# Side-chain swaps in a minibinder against a gp18 domain-containing protein

The target was the cyanophage baseplate Pam3 plug gp18 domain-containing protein from Enterobacterales.

Target sequence, possibly a single domain: MQTITLQAIKAQEMTVRLGDQSVTLRIYQRTTGMYIDIGIDDLWIAQGVICLNGNKLVRYSHLGFQGELFFADTKGNDDPTYDGLGDRFLLFYATAEEMSAVA

Starting binder sequence: SPPRLKSIKASASQNATIIVDVKVRKDKVEETVTINVDAGATLRVFLDRPVRYLRVRVTNNGSQPLTYRVEFEIEQ

All structures and effects on binding described here were computed predictions, not measurements.

Round 1. The binder swaps K26S and K28S had a predicted consequence for complex formation of essentially no difference. Both lysines sat in a loop with no lasting contact with the target, and the serines made none either. Removing two positive charges there appeared to matter little, and the starting design remained the parent sequence, the best design so far and the basis for the next swap.

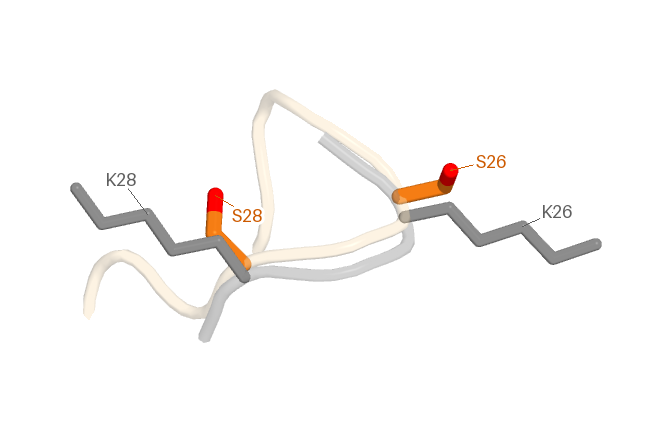
K26S and K28S, with old side chains in gray and new ones in orange; target residues, blue in close-ups, were too distant to be drawn here. The close-ups each come from a single predicted structure, whose polar contacts are dashed; the description keeps to bonds found in a majority of the models.

Round 2. Applied to the parent sequence, I35T and D38Y were predicted to disfavor binding strongly. Binder I35, in strand 3, had grazed target Q7, and binder D38, in a loop, had hydrogen-bonded to target T5. After the swaps, the binder could not be placed on the target with confidence. Replacing a small hydrogen-bond acceptor with a bulky ring may have hurt, as may making position 35 more polar, but the effects could not be separated. Both swaps were dropped.

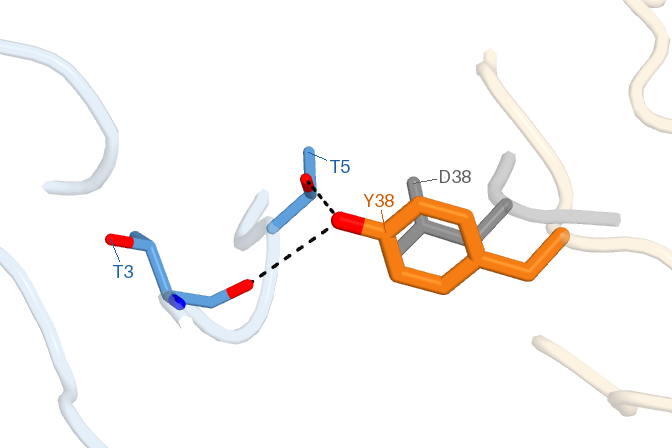
D38Y on the binder, with target T3 and T5.

Round 3. When P2E and T42R were applied, contact with the target was expected to strengthen. Binder position 2, in a loop, made no sustained contact as either proline or glutamate. In strand 4, binder T42 had shared a backbone hydrogen bond with target T15, and arginine kept that bond while also resting against T15. Its location made T42R the likelier contributor, although this round alone could not show that. Both swaps entered the parent sequence.

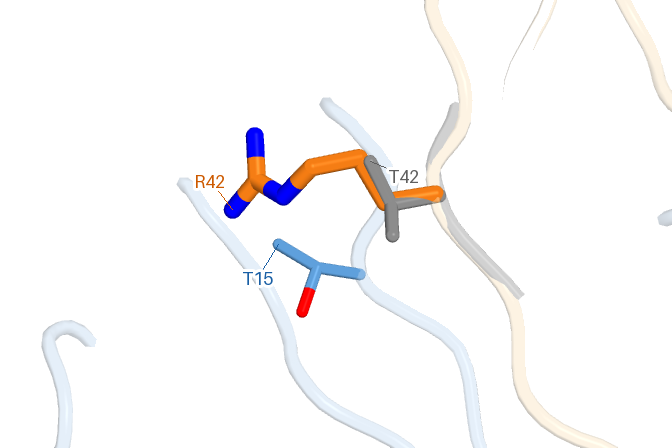
T42R on the binder, with target T15.

Round 4. For V29S, the computed effect on complex formation was negligible. Neither valine nor serine at this binder loop position engaged the target consistently, so trading a hydrophobic side chain for a small polar one probably left the interface undisturbed. The swap was not kept.

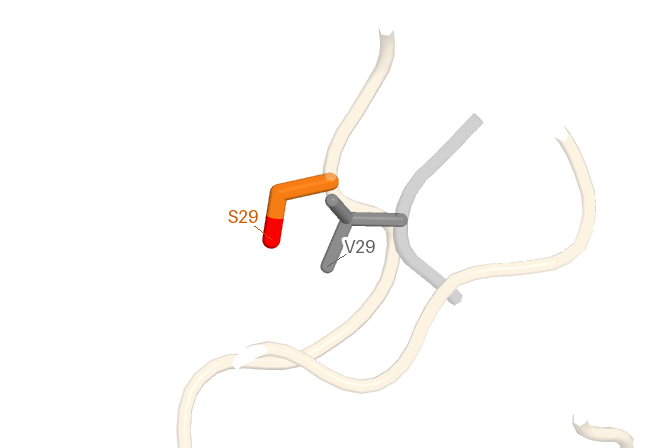
V29S on the binder, with no target residue near enough to be drawn.

Round 5. Made in the parent sequence, R42T disfavored predicted binding. The backbone hydrogen bond to target T15 survived, but the additional packing against that residue disappeared. Because binder E2 stayed in place, this reversal isolated position 42 and showed that arginine was preferred to threonine there, perhaps for its length or its positive charge. The parent sequence kept R42.

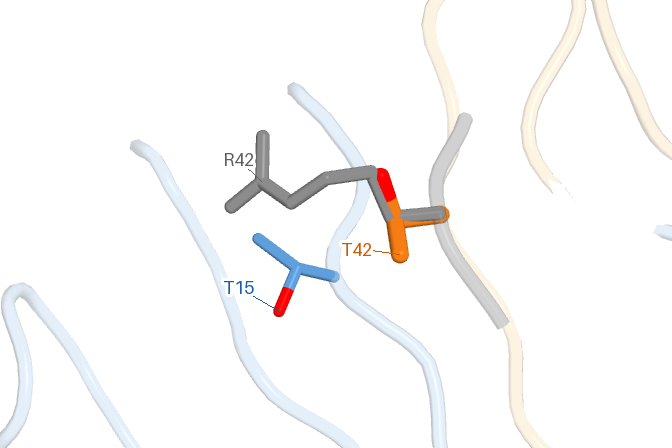
R42T on the binder, with target T15.

Round 6. With L43Y applied, the modelled hold on the target strengthened greatly. Leucine at this strand 4 position had lain against target M14, and tyrosine did the same. The new contacts appeared elsewhere, as binder I35 settled against target Q7 and binder A41 against target V16. Aromatic rings often pair well with the polarizable sulfur of methionine, and the broader side chain may have seated the binder more snugly overall. Y43 was carried into the parent sequence.

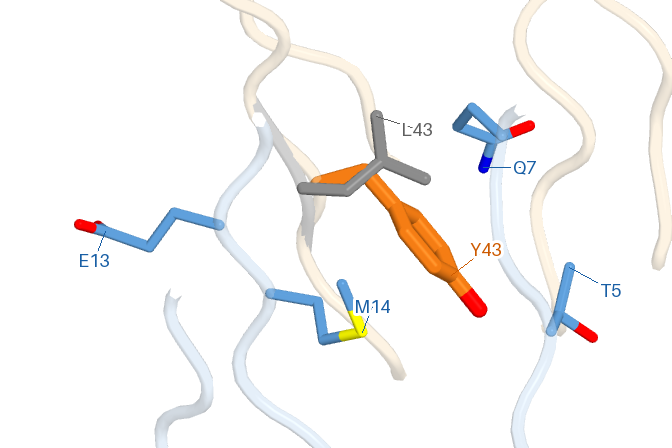
L43Y on the binder, with target T5, Q7, E13 and M14.

Round 7. The predicted consequence of Y43M for complex formation was a loss. Methionine still lay against target M14 and also reached target Q7, while binder A41 lost its contact with target V16. Reaching an extra residue was therefore no guarantee of improvement. A flexible chain was probably a poor substitute for the broad, rigid face of a ring, and the parent sequence retained tyrosine.

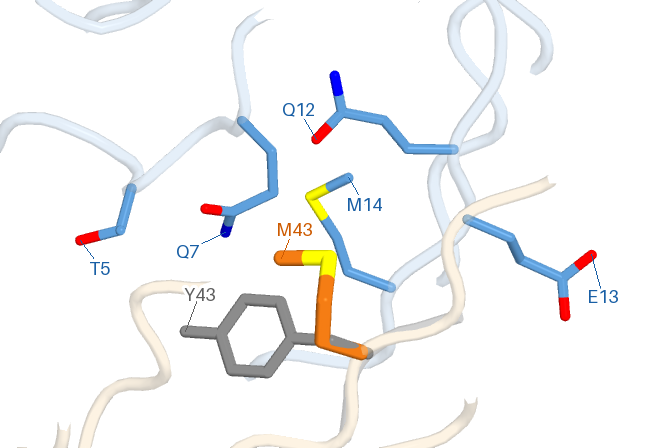
Y43M on the binder, with target T5, Q7, Q12, E13 and M14.

Round 8. Applied to the parent sequence, R42K was computed to be roughly binding-neutral. Lysine preserved the backbone hydrogen bond with target T15 but did not pack against it, and the contact between binder A41 and target V16 also lapsed. Neither packing contact seemed essential, then. Since lysine could stand in for arginine and threonine could not, a long, positively charged side chain was plausibly what counted. R42 stayed.

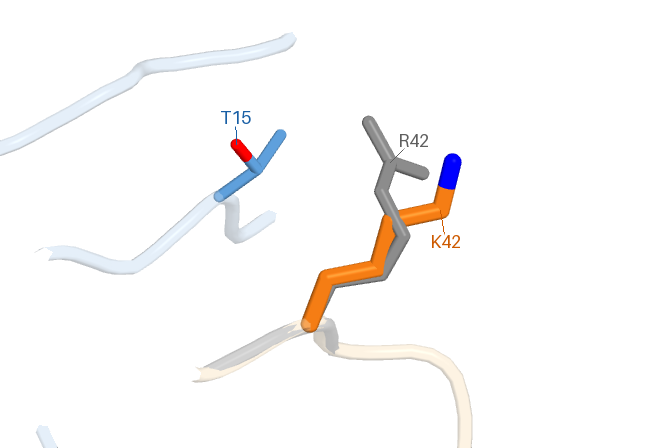
R42K on the binder, with target T15.

Round 9. When T34N and A41L were introduced, binding was predicted to weaken sharply. Binder position 34, in strand 3, only brushed target Q7 before and after, and binder position 41, in strand 4, leaned on target V16 as either alanine or leucine. The contacts thus did not explain the loss. Leucine may have been too bulky, or asparagine less suited to a strand than threonine, but neither swap was tested alone. Both were discarded.

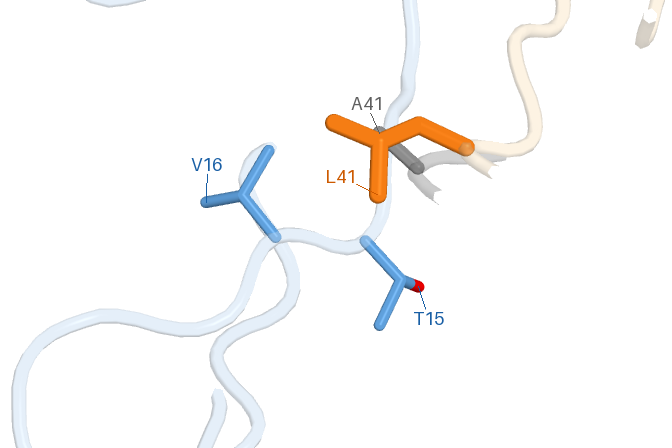
A41L on the binder, with target T15 and V16.

Round 10. For V45A, the modelled consequence for complex formation was no real difference. The binder's valine, in strand 4, had nestled against target Q7 and I9, whereas alanine only skimmed target I9 and A11. Two methyl groups could be removed at little apparent cost, which suggested that this packing contributed less than its place in the interface implied. The parent sequence kept V45.

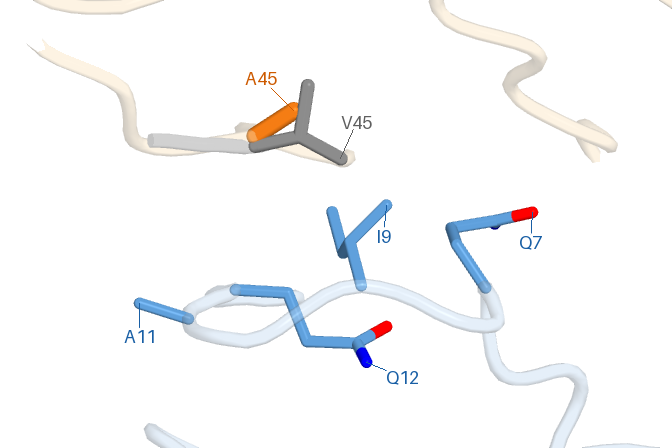
V45A on the binder, with target Q7, I9, A11 and Q12.

Round 11. In the parent sequence, V33I was about neutral for predicted binding. Binder V33, in strand 3, made only glancing contact with target I9, and so did isoleucine. One extra carbon was apparently too little to build a useful hydrophobic contact at this edge of the site, and the swap was left out.

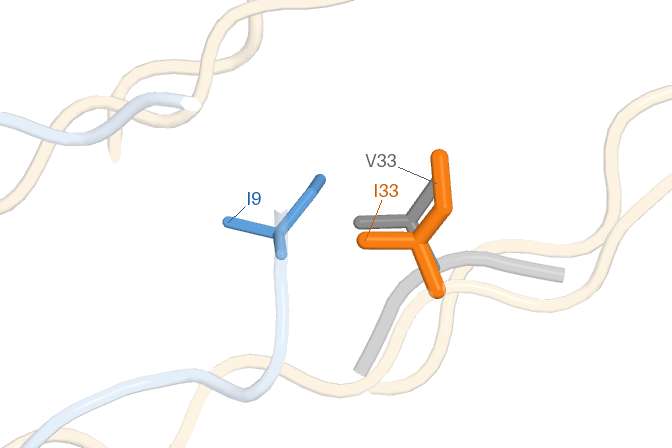
V33I on the binder, with target I9.

Round 12. Once R44Y was applied, the association with the target was expected to weaken greatly. This strand 4 position kept its backbone hydrogen bond with target E13, and tyrosine even added packing against E13. Binder A41 parted from target V16, but that had happened without penalty in round 8. One possible explanation was the removal of a positive charge near the acidic E13, although no salt bridge had been seen there. The parent sequence kept R44.

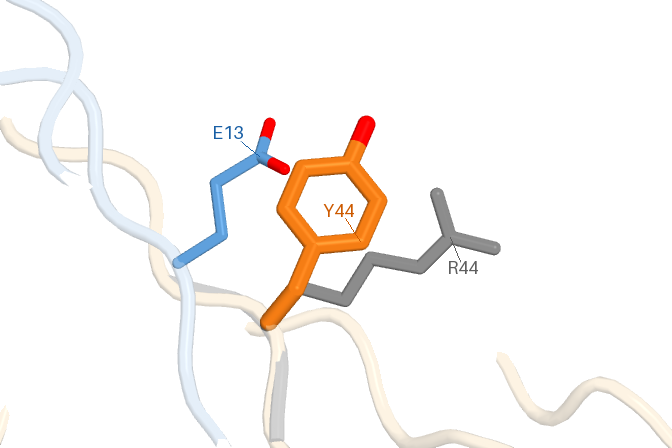
R44Y on the binder, with target E13.

Round 13. Together, R42F and V45N brought a computed loss in complex formation. Phenylalanine maintained both the backbone hydrogen bond and the packing with target T15. Asparagine stayed against target I9 but let go of target Q7, and binder I35 and A41 lost their packing with target Q7 and V16, respectively. Either the missing charge at position 42 or a polar amide beside the hydrophobic I9 could have been responsible. Neither swap was carried forward.

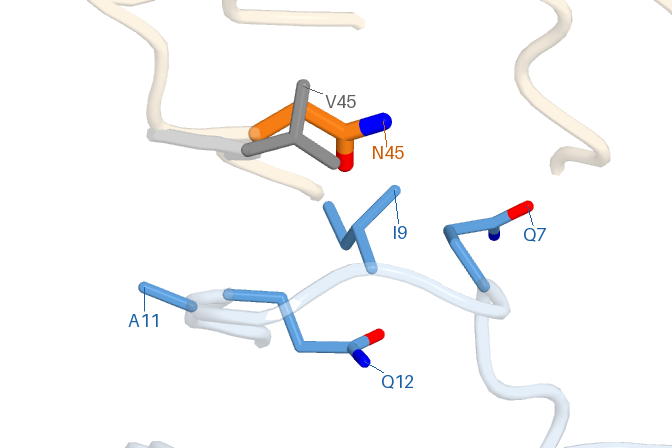
V45N on the binder, with target Q7, I9, A11 and Q12.

Round 14. Applied to the parent sequence, Y43S heavily disfavored modelled binding. Where tyrosine had pressed against target M14, serine made only faint contact with target Q7, E13 and M14. A hydroxyl on a short side chain was evidently not enough. Taken with the leucine and methionine results, this suggested that binder position 43 needed bulk, best supplied by the aromatic ring among the residues tried. Y43 was retained.

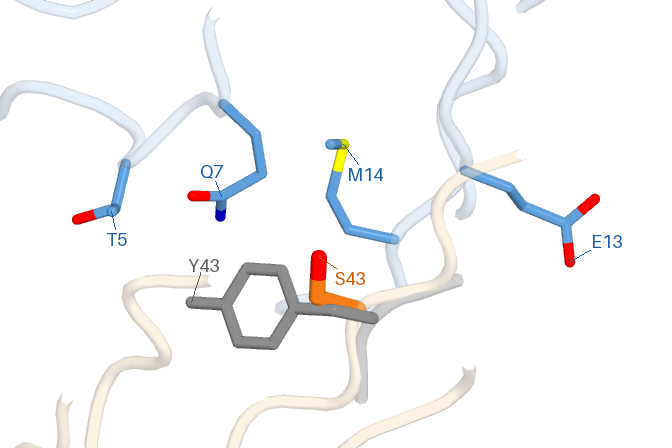
Y43S on the binder, with target T5, Q7, E13 and M14.

Round 15. When I35L was applied, binding was expected to persist essentially unchanged. Isoleucine and leucine both rested against target Q7 from strand 3 of the binder. The two are equal in size and similarly hydrophobic, so the position of the branch seemed unimportant to this contact. The parent sequence kept I35.

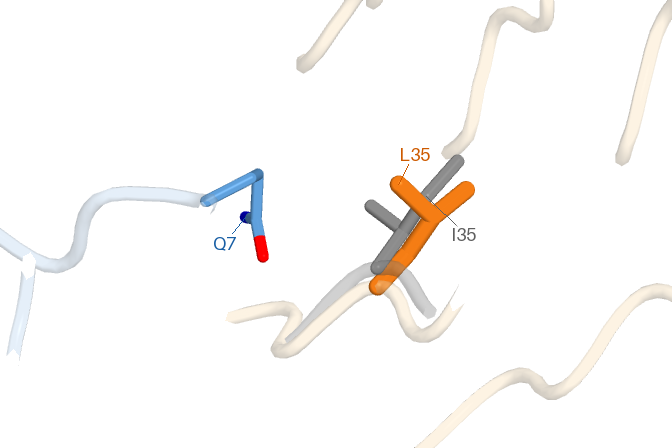
I35L on the binder, with target Q7.

Round 16. For I35S with R44N, the predicted consequence for complex formation was a large loss. Serine at binder position 35 scarcely reached target Q7, against which isoleucine had packed. Asparagine at binder position 44 preserved the backbone hydrogen bond with target E13 but carried no positive charge. The result echoed both round 2, where position 35 also became polar, and round 12, where R44 was also removed, so neither swap could take the blame alone. Both were dropped.

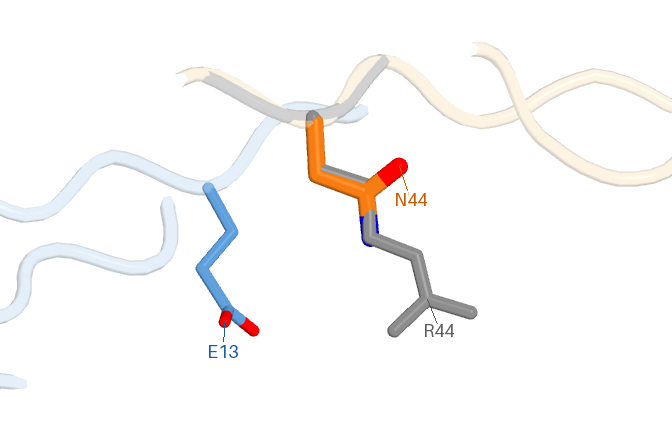
R44N on the binder, with target E13.

The best design overall was the parent sequence established in round 6. It carried P2E, T42R and L43Y, had a confidently modelled interface, and was predicted to bind far better than the starting design.

Final binder sequence: SEPRLKSIKASASQNATIIVDVKVRKDKVEETVTINVDAGARYRVFLDRPVRYLRVRVTNNGSQPLTYRVEFEIEQ

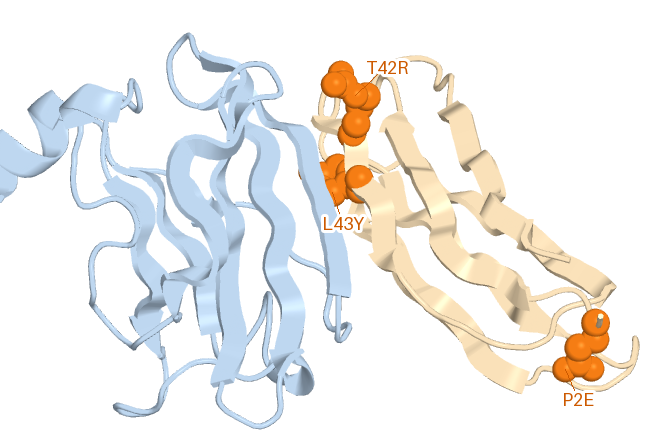
The whole final complex, with the target in pale blue, the binder in pale orange, and the side chains changed by P2E, T42R and L43Y as orange spheres.

The predictions favored a binder whose strand 4 paired with a target strand, through backbone hydrogen bonds from binder R42, R44 and F46 to target T15, E13 and A11, respectively. Binder F46 also lay against target A11, Q12 and E13, while binder N36 and D38 hydrogen-bonded to target Q7 and T5, though none of these three was varied alone. On that framework, the clearest preference was for a large aromatic side chain, tyrosine, at binder position 43 against target M14. Flanking it, the predictions favored arginine or lysine at position 42 and arginine at position 44. Isoleucine or leucine suited position 35, and valine or alanine suited position 45, while the swaps at binder positions 26, 28, 29 and 33 made little difference.

The predictions argued against smaller side chains at binder position 43, threonine at 42 and tyrosine at 44. With less certainty, because the swaps came in pairs, they also argued against small polar residues at 35, asparagine at 34, 44 or 45, phenylalanine at 42, and added bulk at 38 or 41.